Target (a bacterial DUF937 domain-containing protein): MGVLDGILGQLGGLFGGGAQQKNLVNSVLEMLNSPQAGGLAGIVKGFESGGLSKLVQSWVSTGKNLPATVQQIEQGFGVEKIKGLAQNLGLSPDVVKAKLAEVLPKLIDKLTPDGVVPKT

Starting minibinder: HHHLSAEELGEEERRRRRENRRFVRDMAEIMEQKLREFARNRGNEEAERRIRRLIRIAFILAMILAENNPELQRMLRALEREVLRRLAQ

Here is the predicted structure of the unmutated complex.
């Protein structure tokens, strides 16, 4: 299996010692790995506490995913969490909210294929 | 899309290929960090499960971001196979 080795060699040759890059994937992983109320379950609980139970349960269930607005993302995560993500990414909070509105419903749906939120 | 000239299509394809390579490079760097973290935690079953879960989540998210980009999807699947092979060692 040499395809990946060729790609990595062409891209830089020094990835073994490279610094961790800031991007959306890494920021979402950090958020899901944090002790914030238990990862994915913590995100779901945050949306429920923000008054968005029907929205987040549509993503968990096996049915249709309701779309998220920028305002709903802020309601579910809170202003401080969004600000922290924005700082880590070097992006404005509005851009972070728009990106999360795009990907979060799909991500939660794929992480809950049986309609059940795993504990961690 | 029907209105792009051959020259414009060529420029767009080159730009897309550069962006795809950059994205895969960024993913590979993230995965190298996770592989190093995994090696540091060998024998710790909870840490190993957590790191494998984070790797799975990373590729699910990457494939969502690569929606409508088959070349990027192919490159990400190749990277995923290599990462999983390294975890199995």
């Amino acid at each position: 299996m040499g395809v990946l080795d060729g790609i990595l060699g062409q891209l830089g040759g020094l990835f073994g010692g490279g610094a961790q890059q800031k991007n959306l994937v890494n920021s979402v992983l950090e958020m899901l790995n944090s002790p914030q109320a238990g990862g994915l379950a913590g995100i779901v609980k945050g949306f429920e506490s923000g008054g968005l139970s029907k929205l987040v349960q549509s993503w968990v269930s096996t049915g249709k995913n309701l779309p998220a607005t920028v305002q709903q993302i802020e309601q579910g995560f809170g202003v401080e969490k969004i600000k922290g993500l924005a700082q880590n990414l070097g992006l404005s909070p509005d851009v972070v909210k728009a990106k999360l509105a795009e990907v979060l419903p799909k991500l939660i749906d794929k992480l809950t294929p049986d309609g059940v939120v795993p504990k961690t | 899309h029907h209105h792009l000239s051959a020259e414009e299509l060529g420029e767009e394809e080159r730009r897309r290929r550069r962006e795809n390579r950059r994205f895969v490079r960024d993913m590979a760097e993230i995965m190298e960090q996770k592989l190093r973290e995994f090696a540091r935690n060998r024998g710790n079953e909870e840490a190993e499960r957590r790191i494998r879960r984070l790797i799975r989540i990373a590729f699910i998210l990457a494939m969502i971001l690569a929606e409508n980009n088959p070349e990027l999807q192919r490159m990400l699947r190749a990277l995923e196979r290599e990462v999983l092979r390294r975890l199995a060692q």

The site was largely helical. Binder helix 2 lay against the target's V25, L29, V103 and L107, while helix 1 reached target Q21 and the N-terminal leucines. All structures and outcomes here are computed predictions, and real binding may differ. Mutations were always in the binder, each compared with the parent sequence, the best design up to that step.

## Step 1: L84N

L84, in helix 3, had no persistent target contact. The predicted effect of L84N was neutral. Asparagine made no contact either, and the parent sequence stayed.

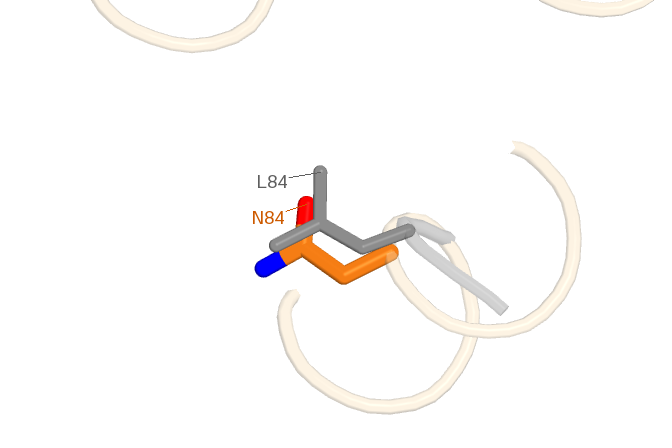
L84N, with no target residue near enough to draw (close-ups show old side chains gray, new ones orange and target residues blue). Throughout, dashed lines are the polar contacts of just the one model drawn; the text goes by what most predictions agree on, which may be fewer bonds.

## Step 2: D26Q and M27K

In helix 1, D26 hydrogen-bonded to target Q21 and M27 rested against target V25. The pair greatly weakened predicted binding, leaving no reliable pose. Putting a charged lysine against valine may have been costly, though neither mutation was tested alone.

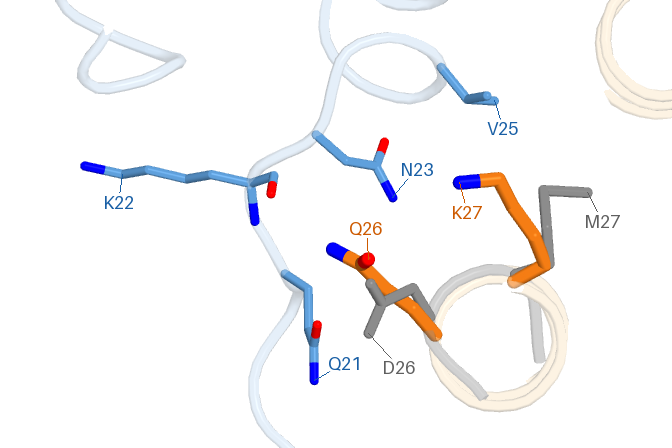
D26Q and M27K overlaid on the parent pose, near target Q21, K22 and V25.

## Step 3: D26P and R50L

D26 bonded to target Q21, while R50, in helix 2, grazed target N33. Carrying both mutations, the binder was predicted to bind far worse than the parent sequence. It could not be placed reliably. Proline lacks a backbone NH and may have disrupted helix 1.

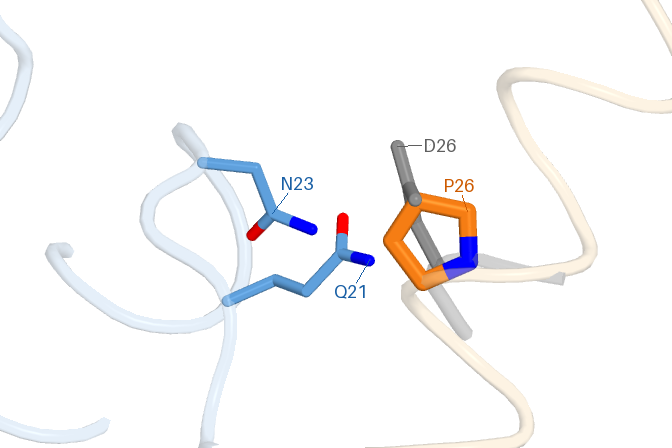
D26P overlaid on the parent pose, near target Q21 and N23.

## Step 4: L54I and E82V

L54, in helix 2, contacted target L29 and N33, and E82, in helix 3, brushed target L4. The variant's predicted affinity trailed the parent's. I54 kept both partners, but V82 made no contact and binder I57 lost target L32. Isoleucine's branching near the backbone may have disturbed neighboring packing.

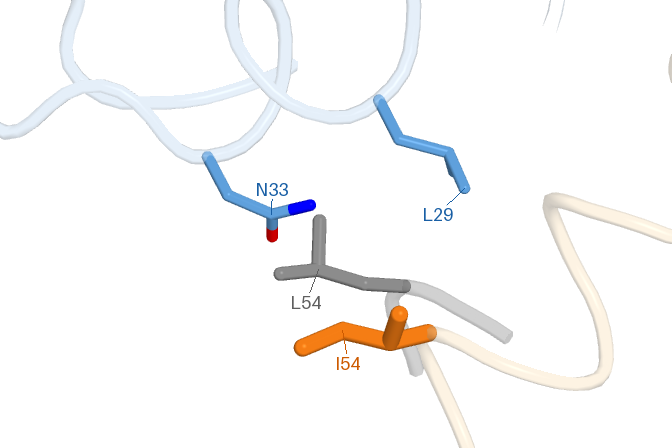
L54I beside target L29 and N33.

## Step 5: R53F and E82R

R53, in helix 2, lay against target T120 and hydrogen-bonded to its backbone, while E82 brushed target L4. This pair was a predicted setback. F53 only skimmed target L111, and R82 found no partner. Phenylalanine's side chain cannot donate that hydrogen bond, a loss that new contacts elsewhere apparently did not offset.

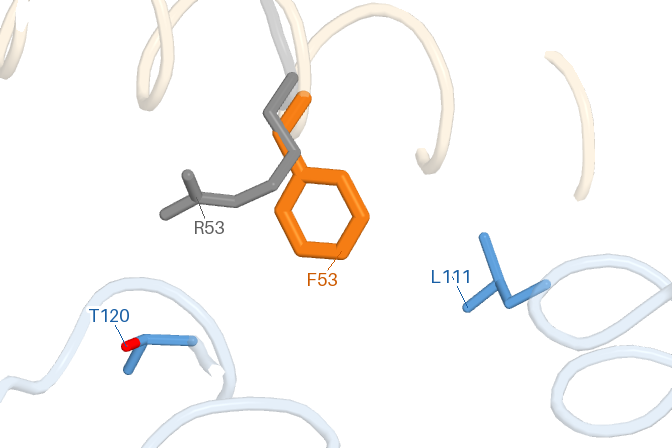
R53F with target L111 and T120.

## Step 6: L54A and A58S

Both old residues sat against target L29, and L54 also met target N33. The mutations weakened modelled binding, and the pose became uncertain. Less nonpolar surface and an added hydroxyl probably suited that leucine poorly.

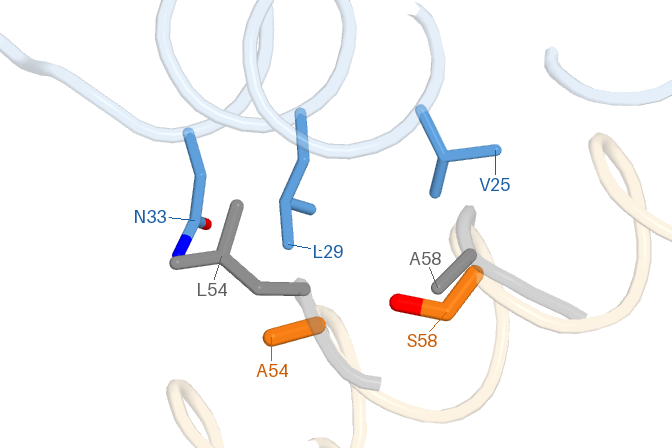
L54A and A58S near target V25, L29 and N33.

## Step 7: E32Y and R36M

In helix 1, E32 grazed target L8 and R36 had no lasting contact. With these mutations, the binder was expected to bind worse than its parent. Y32 reached target L4 and L8, and M36 stayed free. The pose shifted, adding polar contacts to target K99 and E102 but separating binder L61 from target V28, among other losses. The trade was apparently unfavorable.

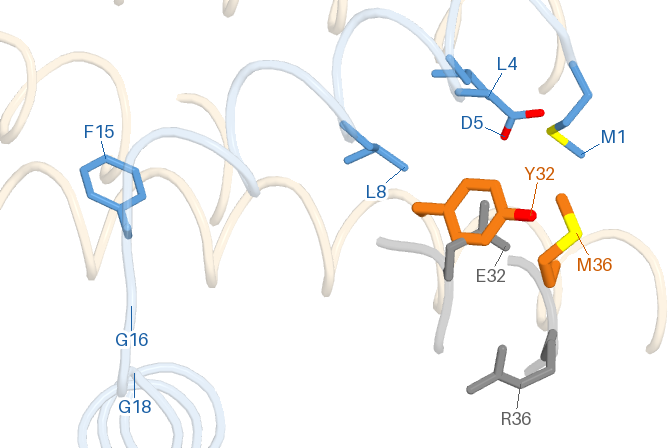
E32Y and R36M, with target residues including L4, L8 and F15.

## Step 8: I30Y and R36H

I30, in helix 1, nestled against target V25 and N26, while R36 had no partner. Predicted affinity fell far below the parent's, with no trustworthy pose. Tyrosine may have been too bulky here, although R36H could have contributed.

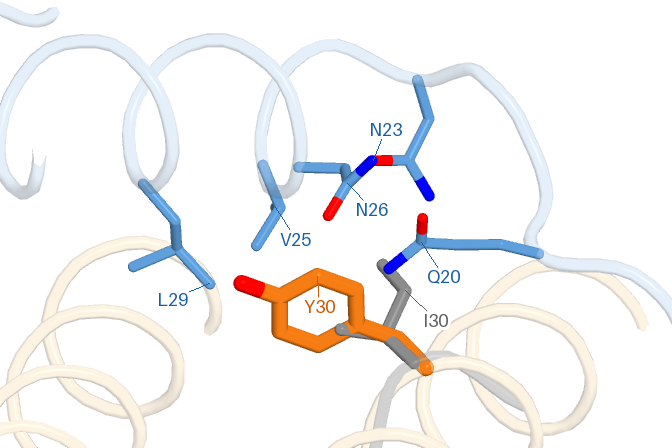
I30Y overlaid on the parent pose, near target V25, N26 and L29.

## Step 9: A28R and E67D

A28, in helix 1, touched target L8, and the loop residue E67 formed a salt bridge with target K106. The prediction was a setback. In a shifted pose, R28 had no partner, D67 hardly reached K106, and binder L61 lost target V103. Aspartate, one carbon shorter, may have been too short for the bridge.

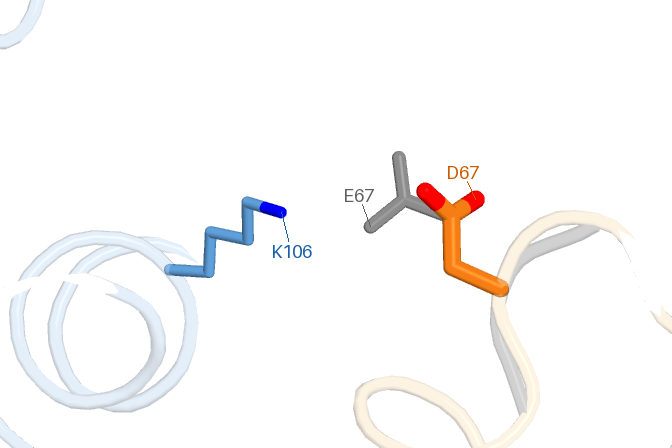
E67D near target K106, with the old binder overlaid on the new pose.

## Step 10: A58G

A58, in helix 2, pressed against target L29. A58G strengthened predicted binding and became the parent sequence. Glycine only brushed target V25 and L29, and binder R21 lost target L11. Fewer contacts do not explain a gain, but removing the methyl may have eased crowding.

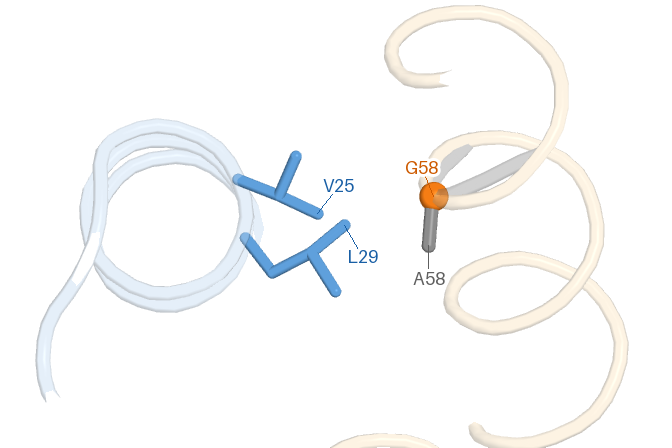
A58G facing target V25 and L29.

## Step 11: R22Q and E82Q

R22, in helix 1, had no stable partner, and E82 skimmed target V3, L4 and I7. Carrying both glutamines, the binder was predicted to bind worse than the parent. Neither held a target contact. The pose shifted, bringing binder F23 to target Q21 and binder D26 and E29 to target K22, gains that leave the decline unexplained.

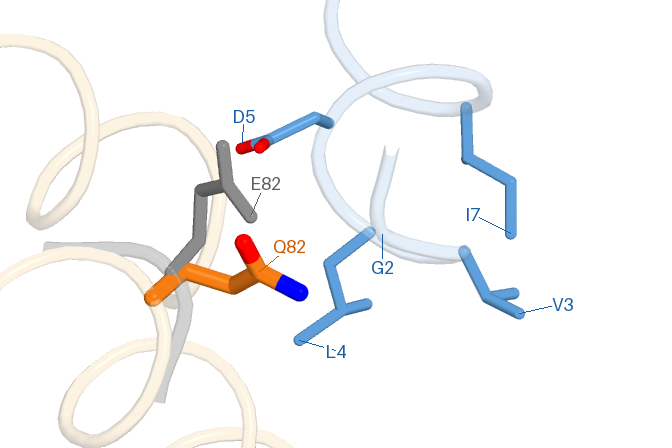
E82Q near target V3, L4 and I7.

## Step 12: D26L and A28R

D26 now rested against target Q21, and A28 lightly touched target L4 and L8. Modelled affinity dropped far below the parent's, and no dependable pose emerged. Leucine removed an acid from a polar patch, while arginine put bulk and charge beside leucines. Either could have hurt.

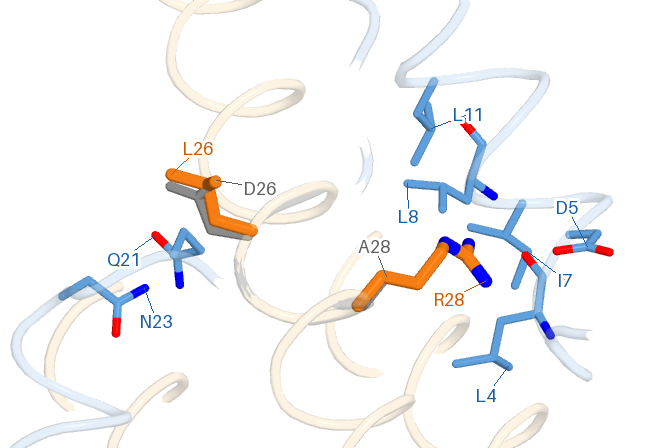
D26L and A28R overlaid on the parent pose, near target L4, L8 and Q21.

## Step 13: A28D and E82D

A28 and E82 both grazed the target's N-terminal segment, including L4. The pair was another predicted setback. Neither aspartate held a contact, and the shifted pose gained step 11's contacts but parted binder L61 from target V103. As with arginine, charge at 28 may have suited the nearby leucines poorly.

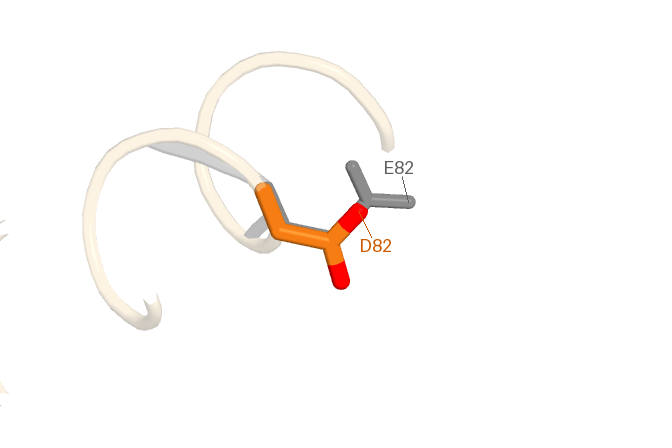
E82D, with the old binder overlaid on the new pose and no target residue in range.

## Step 14: R22Q

R22 had no persistent target contact. R22Q alone weakened predicted binding. Q22 made no contact either, yet the pose moved, suggesting an indirect effect. This mutation could account for step 11's decline.

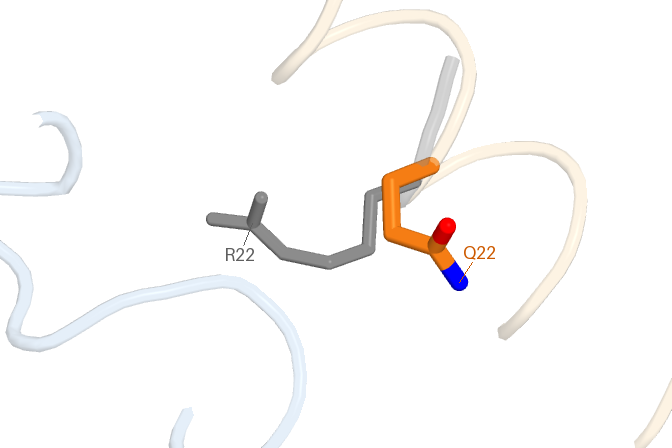
R22Q, with the old binder overlaid on the new pose and no target residue in range.

## Step 15: I57A and E82Q

I57, in helix 2, contacted target L29, L32 and L111, while E82 skimmed the N-terminal segment. With both mutations, the binder was predicted to bind better, and it became the parent sequence. A57 kept only L111, and Q82 had no partner. Binder F23 gained target Q21, and binder D26 and E29 gained target K22, the latter through a salt bridge. Those contacts had also appeared in poorer variants, so they were not sufficient. Alanine may have let helix 2 settle better, but its effect was not isolated.

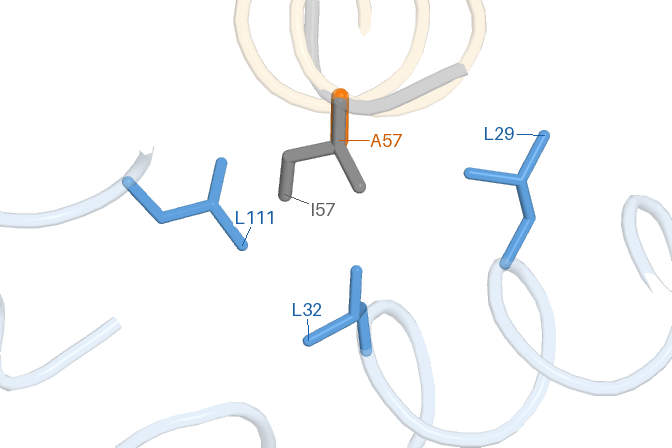
I57A with target L29, L32 and L111, the old binder overlaid on the new pose.

## Step 16: R22Q and V24T

In helix 1, R22 now brushed target G18, and V24 had no steady partner. The pair's predicted affinity exceeded the parent's, and both were carried forward. Neither new residue held a contact, but the pose shifted. Binder R53 moved its hydrogen bond from target T120 to the backbone of target K119, and binder L65 gained target Q21. Since R22Q had hurt earlier, the gain may have depended on V24T or on the changed parent.

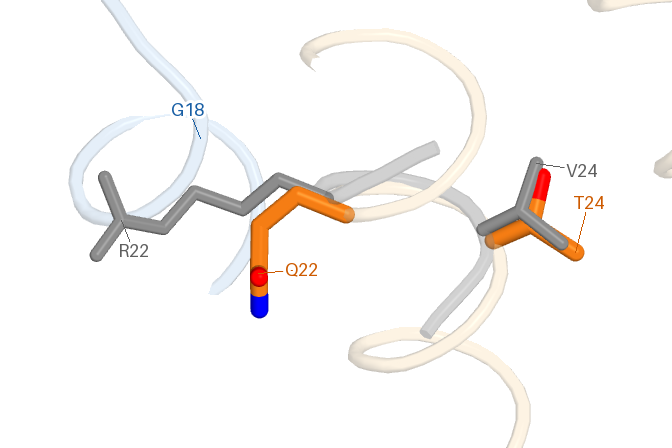
R22Q and V24T with target G18.

## Step 17: K34Y

K34, in helix 1, just reached target L29. K34Y was predicted to be neutral and was not kept. Tyrosine lay against L29, but the pose shifted and binder R53, A57 and L65 lost target K119, L111 and Q21, respectively. Gain and losses may have canceled.

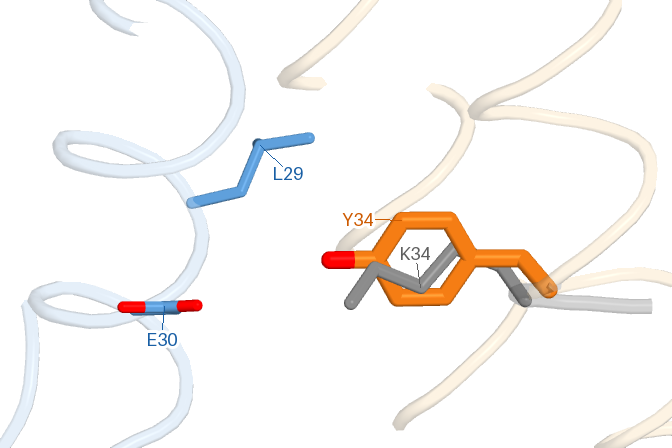
K34Y beside target L29 and E30.

## Step 18: E19A and I60A

E19, in helix 1, grazed target L14, and I60, in helix 2, contacted target L107 and K110. The pair left predicted binding about the same and was not kept. A19 still grazed L14, A60 retained only K110, and binder R53 lost its bond to target K119. Bulk at 60 appeared dispensable in this combination.

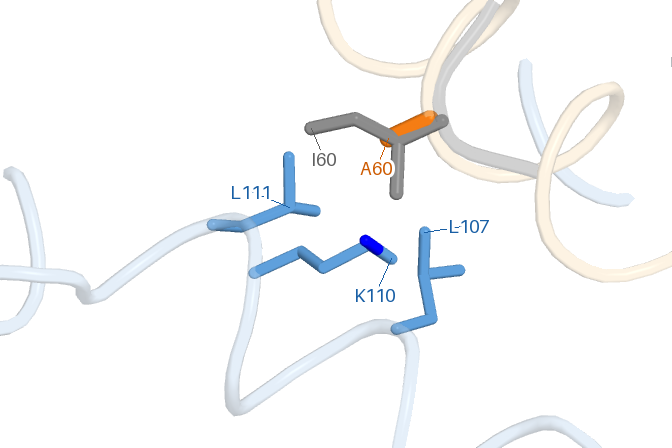
I60A with target L107, K110 and L111.

## The final design and the target's preferences

The best design came from step 16 and carried R22Q, V24T, I57A, A58G and E82Q. It had a confidently modelled interface and was predicted to bind far better than the start.

Final sequence: HHHLSAEELGEEERRRRRENRQFTRDMAEIMEQKLREFARNRGNEEAERRIRRLIRAGFILAMILAENNPELQRMLRALERQVLRRLAQ

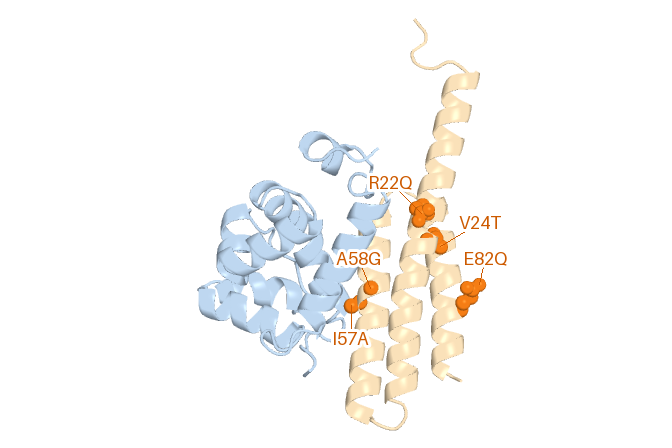
The final complex, target pale blue and binder pale orange, with changed side chains as orange spheres.

The predictions favored a nonpolar core. Binder F23, M27 and I30 surrounded target V25, while L54 met target L32 and N33. Binder L61, I64 and L65 together covered target L24, V28, V103 and L107. Small residues were favored at binder 58 and, less certainly, 57.

At the rim, the favored design paired binder D26 and E29 with target K22, and binder E67 with target K106. Binder R50 hydrogen-bonded to target N33, and binder R53 to the backbone of target K119.

The predictions argued against replacing binder D26, L54 or R53, shortening E67, adding charge at 27 or 28, or placing tyrosine at 30. All these warnings came from paired mutations, so individual blame remains uncertain. Extra contacts alone were a poor guide, and the modelled target seemed to prefer a well-seated helix 2 with polar partners at its edges.